A nanobody against an SRPBCC domain-containing protein from Galbibacter orientalis

Target sequence: MESIEHINYIKAPKARVYKTLTSEEGLGQVWTKKLKVKPEVGFINEFDFDEGYITKFKIIELVENNKIVWECTASDKEWIGTKVSFELTEKNNTTTLRLKHYNWKKRTEFYGWCNYNWAMFLLRLKTYCEN

Starting nanobody: QVQLVESVGGLVQPGDSLRLSCAASGPNADLDLMAWFRQVPGKEREFVSHIDPLGNTDYADSVEGRFTISRDSAKRTVYLQMNTLAPEDTAAYYCAARRFAFRRGRKASSYDSWGQGTLVTVSS

This is the structural model for those sequences.
Amino acid sequence: MESIEHINYIKAPKARVYKTLTSEEGLGQVWTKKLKVKPEVGFINEFDFDEGYITKFKIIELVENNKIVWECTASDKEWIGTKVSFELTEKNNTTTLRLKHYNWKKRTEFYGWCNYNWAMFLLRLKTYCEN
Amino acid sequence: QVQLVESVGGLVQPGDSLRLSCAASGPNADLDLMAWFRQVPGKEREFVSHIDPLGNTDYADSVEGRFTISRDSAKRTVYLQMNTLAPEDTAAYYCAARRFAFRRGRKASSYDSWGQGTLVTVSS
């Protein structure tokens, strides 16, 4: 099983980063414009990437301001059953965000593509949270 | 929220070259998927080319090998170099932008921000 892993340093409180990653308002600014998000364990977040591409992530863990875990239940075949975790710690008004997208069966071309896209997601998140 | 301003187009002869530019401003302009579309009156906007923030490019079959898209992140500007122009290339050319979020799109409906367009006329 393979894992995509990133570290992101955001000059903002972890509560702002957590709120951005758990709300329609926040994810609507940093990820997809069309989405359905609710911060409840068991709720299925939906993200519309346009042109008929819908991805669904079930929320399997929430620890307020500290941790979010999603499980992919619908998307490209390679994503189904994978998990995304966001872990937050804060020091001196800077949040360290550790992103993992794990339980990949193998490192494919699509895995490499997603590695780049997660980095771009994190840059957009950082820009949003710091402004 | 990205604002886009195209350069002035022109009237050219078959076989000529022309370079269009598009200045992008606003938050996250450097992070967007940037594209050129074109439109002949009475027809739908046609995909020409796009370039992502990593510099990966894609082209419509009708322009591949003749047109080149590029971007200068320092100037926040996207270019379309159009070589070997033919009368069939006559159109209004539009710069467009959308979020780069795991998908690169060719459909005009998936682009959120648009320039006002600039006319390119290739004499017949």
């Amino acid at each position: 099983m393979e894992s995509i892993e990133h570290i992101n340093y955001i000059k903002a409180p972890k509560a702002r980063v957590y709120k951005t990653l758990t709300s329609e308002e926040g994810l609507g600014q940093v990820w997809t414009k069309k989405l359905k998000v609710k911060p409840e364990v068991g709720f299925i977040n939906e993200f519309d990437f346009d042109e008929g591409y819908i991805t669904k992530f079930k929320i399997i863990e929430l620890v307020e301001n500290n941790k979010i875990v999603w499980e992919c239940t619908a998307s490209d075949k390679e994503w189904i059953g994978t998990k995304v975790s966001f872990e937050l710690t804060e020091k001196n008004n800077t949040t360290t965000l550790r992103l993992k997208h794990y339980n990949w069966k193998k490192r494919t071309e699509f895995y490499g593509w997603c590695n780049y896209n997660w980095a771009m997601f994190l840059l957009r998140l950082k820009t949003y949270c710091e402004n | 929220q990205v604002q886009l301003v195209e350069s002035v187009g022109g009237l050219v002869q078959p076989g000529d070259s022309l370079r269009l530019s598009c200045a992008a401003s606003g938050p996250n302009a450097d992070l967007d998927l940037m594209a050129w579309f074109r439109q002949v009156p009475g027809k739908e906007r046609e995909f020409v080319s796009h370039i992502d923030p990593l510099g990966n490019t894609d082209y419509a079959d009708s322009v591949e090998g003749r047109f080149t898209i590029s971007r200068d992140s320092a100037k926040r500007t996207v270019y379309l170099q159009m070589n070997t122009l033919a009368p069939e290339d006559t159109a209004a050319y539009y710069c467009a932008a959308r979020r780069f979020a795991f998908r690169r799109g060719r459909k005009a409906s998936s682009y959120d921000s648009w320039g006002q367009g600039t006319l390119v006329t290739v004499s017949s």

The site combined an aromatic patch (target W31, F49, W79 and W113), a helical face running from Y116 to R124, and a charged loop region (K33, D50 and E51). The nanobody's CDR3 covered the patch and the loops, while CDR1 and CDR2 lay against the helix. Residues are numbered sequentially along each chain, not by an antibody scheme. Every statement about binding rests on computed structures, and nothing was measured.

1. The first variant changed A to I at position 101, where the CDR3 alanine touched target W31 and F49. The mutation was predicted to be neutral, and the starting design remained the current lead. Isoleucine kept those contacts and reached target T32, suggesting spare room that offered little reward.

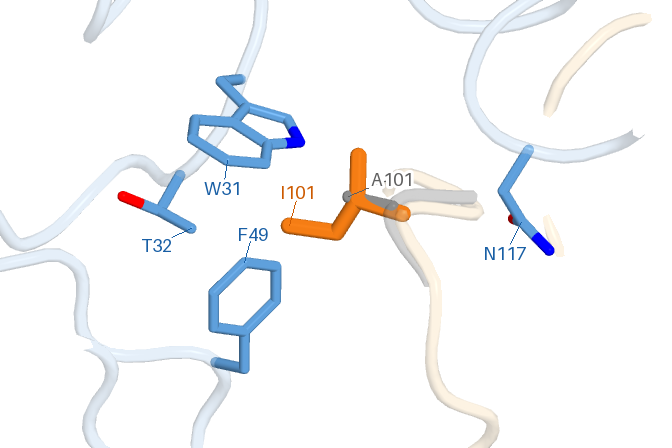
A to I at position 101 beside target W31, T32 and F49, with the old side chain gray, the new one orange and target residues blue. Throughout, dashed lines are the polar contacts of just the one model drawn; the text counts only contacts that most of the models share.

2. Next came R to Y at position 106, where the CDR3 arginine only grazed target E51. This variant was superior by the score and became the current lead. Y106 made a backbone hydrogen bond to E51, and binder F100 gained target Y116, although binder R99 lost its bond to the target W31 backbone. The contacts do not explain why tyrosine itself was preferred.

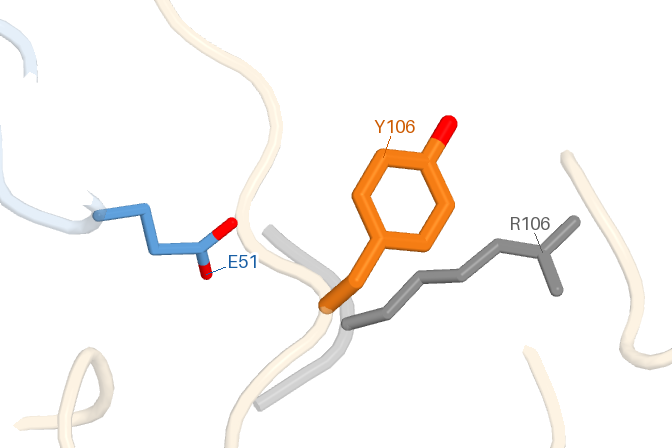
R to Y at position 106 beside target E51.

3. The mutation F to Q at position 102 replaced a CDR3 ring nestled among target W31, F49, W79, C114, N117 and W118. It was predicted to be harmful. Glutamine preserved the backbone hydrogen bonds to W113 and N117 but lost C114 and W118, probably filling this largely nonpolar pocket less well.

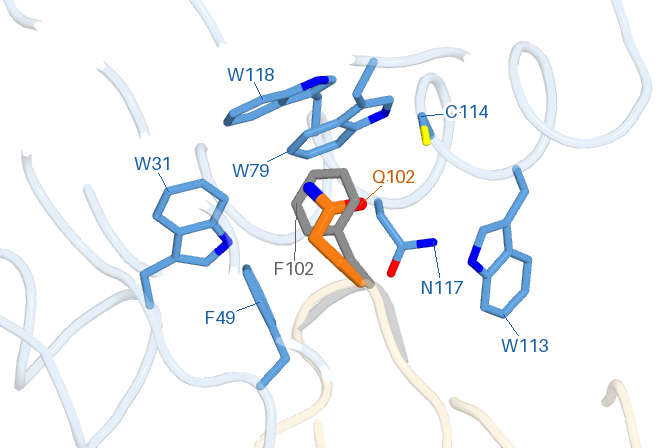
F to Q at position 102 among target W31, F49, W79, C114 and W118.

4. Changing R to V at position 99 removed a CDR3 arginine that bonded to the target G28 backbone and rested on Q29. The prediction was deleterious. Valine lay against target R124 and CDR1 gained some packing, but binder F100 and F102 shed contacts and binder D112 lost its salt bridge to target K33. Arginine's long polar reach may have helped seat the whole loop.

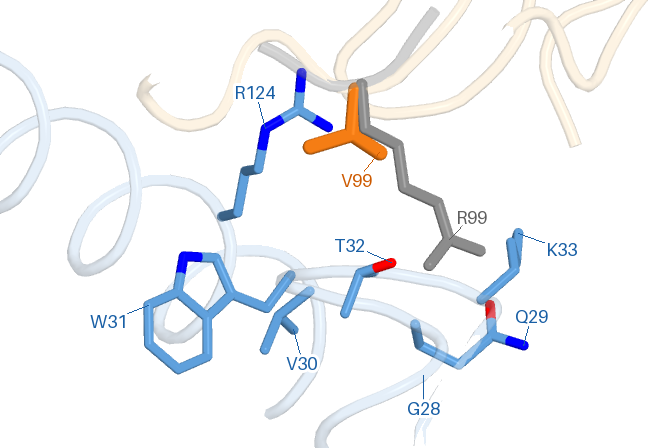
R to V at position 99 near target G28, Q29 and R124.

5. With F to Q at position 100, CDR3 gave up a ring lying across target W113, Y116, N117 and M120. The mutation was predicted to be tolerated, and the current lead stood. Glutamine only brushed the helix, while binder R99 gained a bond to the target Q29 backbone. Either this compensated or the ring had contributed little.

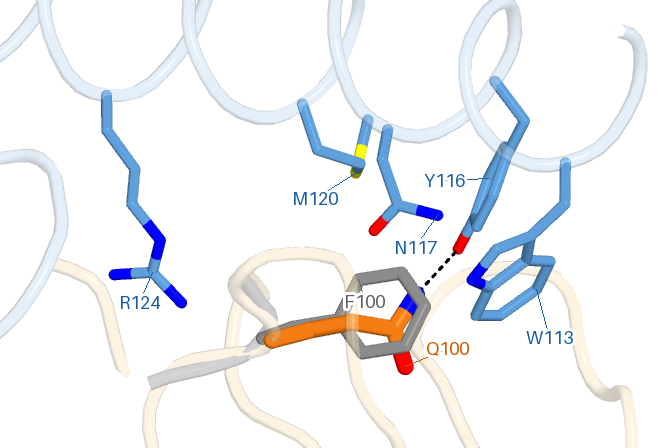
F to Q at position 100 near target W113, Y116, N117 and M120.

6. This variant carried S to R at position 110, where the CDR3 serine sat against target D50 and E51 and hydrogen-bonded to the latter. It was predicted to be severely damaging, with no reliable placement of the nanobody. Arginine would seem to suit an acidic loop, but there was probably too little room for it.

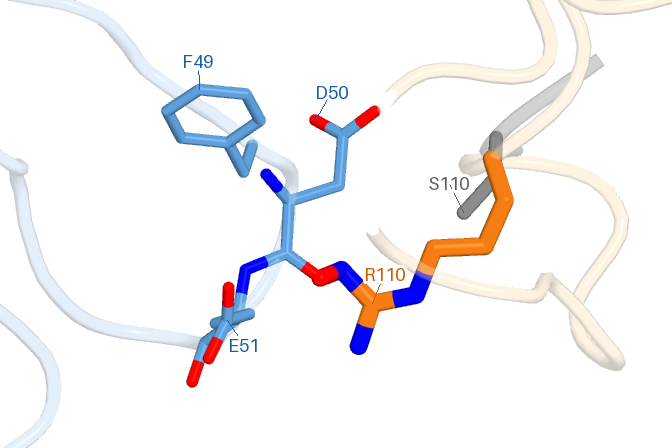
S to R at position 110 beside target D50 and E51.

7. Three mutations came together: N to Q at position 28, A to M at position 101 and K to Y at position 107. N28 had skimmed target R124 and T127, A101 touched F49, and K107 lay against E51 with a backbone hydrogen bond. The combination was inferior by the score. Q28 bonded to R124 and M101 added target W31 and T32, but Y107 retained only a faint contact with D50. Losing E51 may have outweighed the gains, though no mutation was isolated.

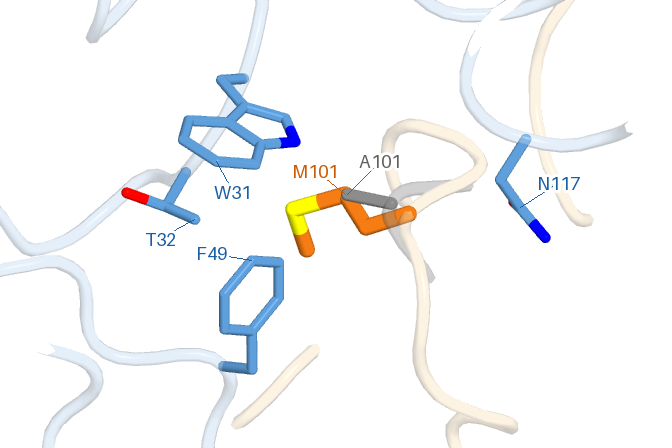
A to M at position 101 beside target W31, T32 and F49.

8. Within CDR3, R to K at position 98 joined R to M at position 99 and F to Y at position 102. The old residues had respectively paired with target D50, bonded to the G28 backbone and filled the aromatic pocket. The set was predicted to be deleterious. K98 kept the salt bridge, M99 made only glancing contacts, and Y102 bonded to the target V30 backbone while leaving W79, C114 and W118. Binder F100 also shifted toward target V30, suggesting a reseated loop.

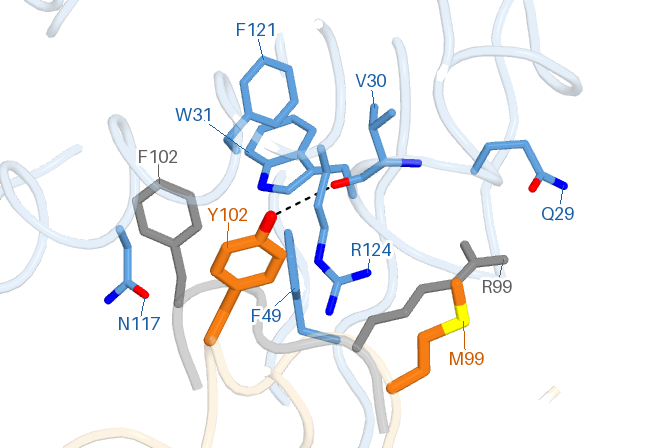
F to Y at position 102 and R to M at position 99 near target Q29, V30, W31 and F49.

9. Outside CDR3, a variant combined D to Q at position 32, D to S at position 52 and L to S at position 54. D32 had formed a salt bridge with target R124, D52 grazed W113 and Y116, and L54 rested on Y116. The prediction was strongly harmful, and no dependable pose emerged. Removing both a charge pair and nonpolar packing plausibly loosened the hold on the helix.

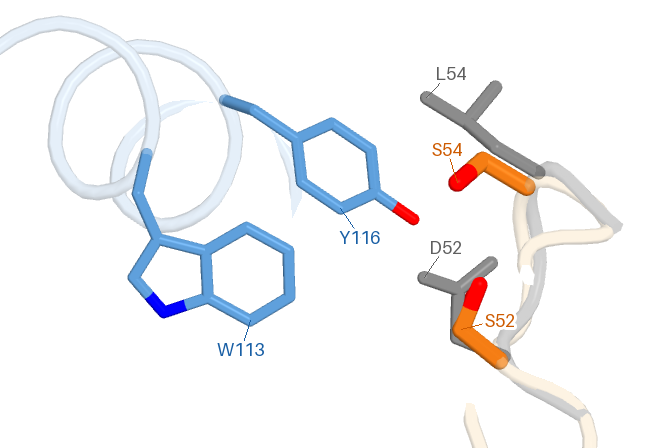
D to S at position 52 and L to S at position 54 near target W113 and Y116, overlaid on the earlier design's pose.

10. Another variant spanned all the CDRs, with N to Y at position 28, L to I at position 54 and R to W at position 103. N28 had skimmed target R124 and T127, L54 touched Y116, and R103 lay on F49 and Y53 while pairing with D76. The combination was predicted to be beneficial and became the current lead, retaining Y106. Y28 settled against R124 and T127, I54 kept Y116, and W103 traded the salt bridge for target W79 and F110. Broader aromatic packing probably outweighed the losses, including binder F102's contact with F49, but the credit cannot be divided.

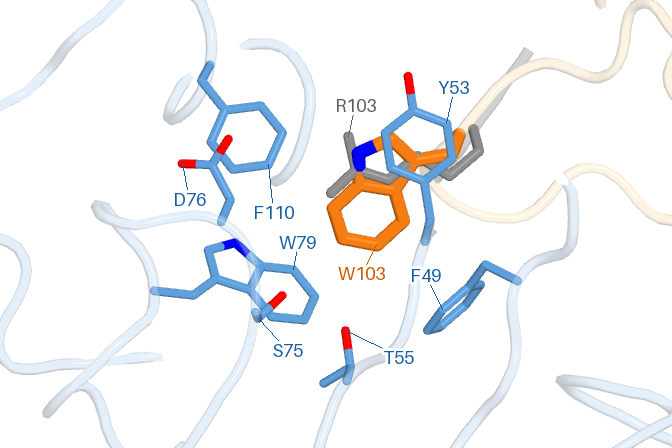
R to W at position 103 among target F49, Y53, D76, W79 and F110.

11. The mutations D to N at position 52, F to N at position 102 and S to G at position 110 altered a light contact with target W113 and Y116, the pocket ring and a hydrogen bond to target E51. By the score the variant was far inferior, and its pose was uncertain. Losing the ring and the hydroxyl together was a plausible cause.

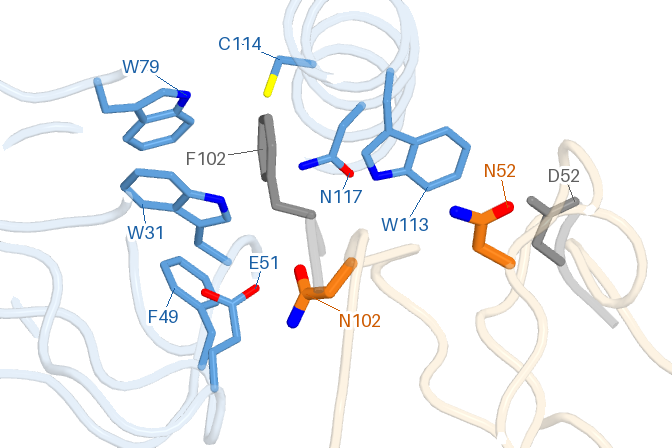
F to N at position 102 and D to N at position 52 near target W31, W79 and W113.

12. P to S at position 53 accompanied F to W at position 100 and F to K at position 102. The proline had touched target M120, F100 lay along the helix, and F102 occupied the pocket. Together they were predicted to be highly damaging, leaving no trustworthy pose. A charge in the nonpolar pocket was the likeliest, though unproven, explanation.

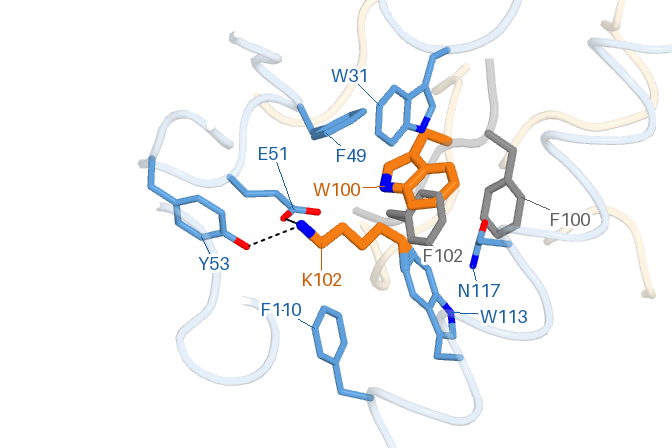
F to K at position 102 and F to W at position 100 near target W31, F49, W113 and N117.

13. On its own, S to V at position 110 replaced the serine that touched target D50 and bonded to E51. The predicted effect was strongly deleterious. Valine still touched D50, but the hydrogen bond vanished, as did binder R98's salt bridge to D50. Taken with the arginine result, this suggested a need for something both small and polar.

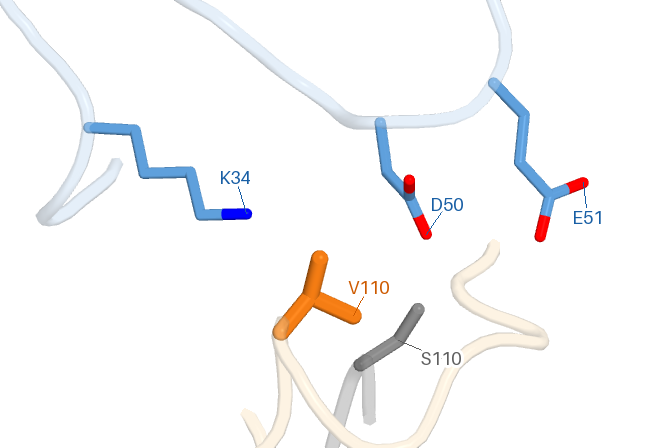
S to V at position 110 beside target D50 and E51.

14. The mutation F to L at position 102 exchanged the ring among target W31, W79, C114, N117 and W118 for an aliphatic group. It was predicted to be harmful. Leucine kept the backbone bonds but lost W31 and W118, and binder W103 lost target F110. Like glutamine, it apparently could not match the ring's size and shape.

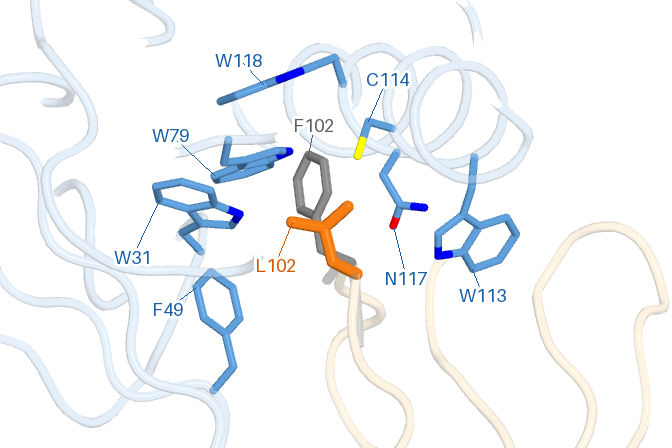
F to L at position 102 among target W31, W79, C114 and W118.

15. Here L to H at position 31 came with S to R at position 110 and D to K at position 112. Binder L31 had rested on target M120, L123 and R124, S110 bonded to E51, and D112 paired with K33. The variant was much inferior by the score and could not be placed reliably. Arginine at 110 had been severely damaging alone, and lysine facing K33 may have added repulsion.

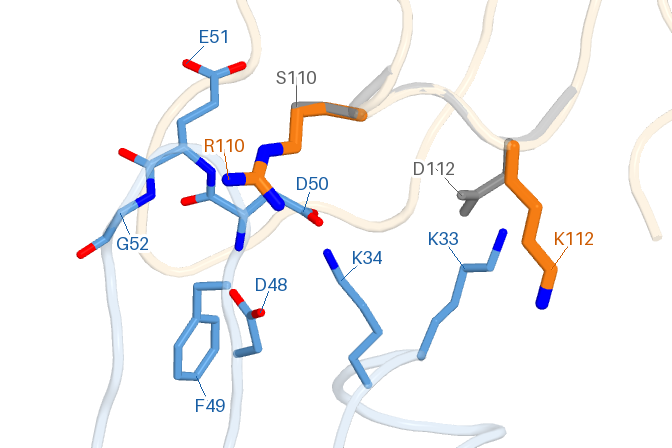
S to R at position 110 and D to K at position 112 near target K33, D50 and E51, overlaid on the earlier design's pose.

16. A further variant combined D to V at position 52, R to Y at position 99 and F to Y at position 100. D52 had grazed target W113 and Y116, R99 bonded to the G28 backbone, and F100 lay along the helix. The prediction was severely harmful. V52 touched W113, Y99 bonded to the target V30 and W31 backbone, and Y100 bonded to W113 and N117. However, binder Y28 and L31 lost target R124 and binder S110 lost D50, so the new bonds may have come at the expense of the overall fit.

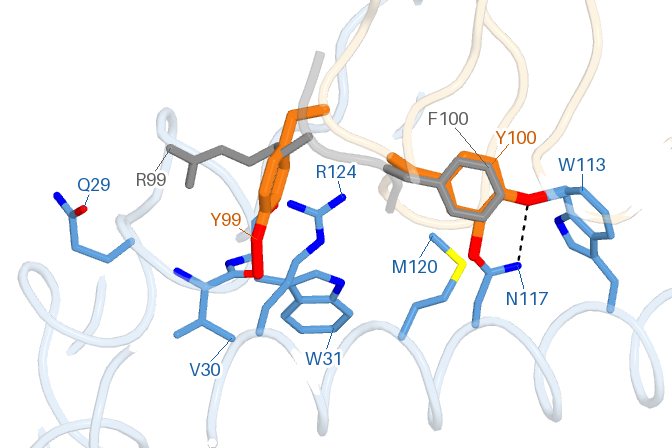
R to Y at position 99 and F to Y at position 100 near target V30, W31, W113 and N117.

17. R to Y at position 99 was then made alone, removing an arginine that bonded to the target G28 backbone despite the like charge of nearby R124. It was predicted to be damaging, though less so than the preceding combination. Tyrosine lay against target K33, and binder L31 gained a backbone bond to R124. As with valine, relieving the repulsion apparently did not repay the lost G28 bond.

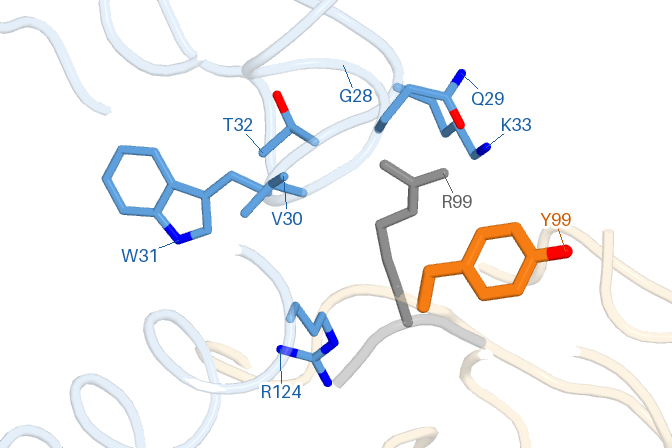
R to Y at position 99 near target G28, K33 and R124.

18. The mutation R to F at position 98 replaced an arginine that paired with target D50 and bonded to the F49 backbone. It was predicted to be highly deleterious. Phenylalanine merely brushed F49, and binder L31 lost target R124. A nonpolar ring could replace neither polar interaction, which probably explained the cost.

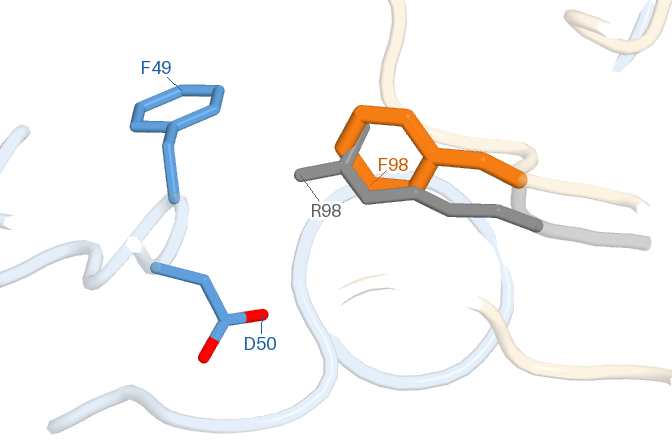
R to F at position 98 beside target F49 and D50.

The best design was variant 10, carrying Y28, I54, W103 and Y106. It was far superior to the start by the score, and its interface was predicted with confidence.

Final nanobody: QVQLVESVGGLVQPGDSLRLSCAASGPYADLDLMAWFRQVPGKEREFVSHIDPIGNTDYADSVEGRFTISRDSAKRTVYLQMNTLAPEDTAAYYCAARRFAFWRGYKASSYDSWGQGTLVTVSS

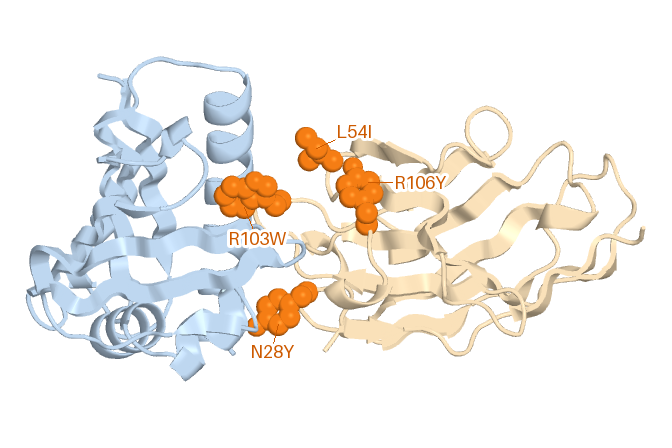
The whole final complex, with the target pale blue, the nanobody pale orange and the side chains that differ from the start as orange spheres.

For this target, the predictions favored an aromatic core held by well-placed polar contacts. They favored phenylalanine at binder position 102 in the pocket, arginine at 98 and serine at 110 against target D50 and E51, and arginine at 99 reaching the target G28 backbone. Y106 was helpful alone, while W103, Y28 and I54 helped as a group. Binder L31, D32, P53, K107 and D112 seemed worth keeping, though each was changed only in combination. Positions 100 and 101 tolerated glutamine and isoleucine, respectively. The predictions argued against smaller or polar replacements at 102, bulky or nonpolar ones at 110, and hydrophobic ones at 98 or 99.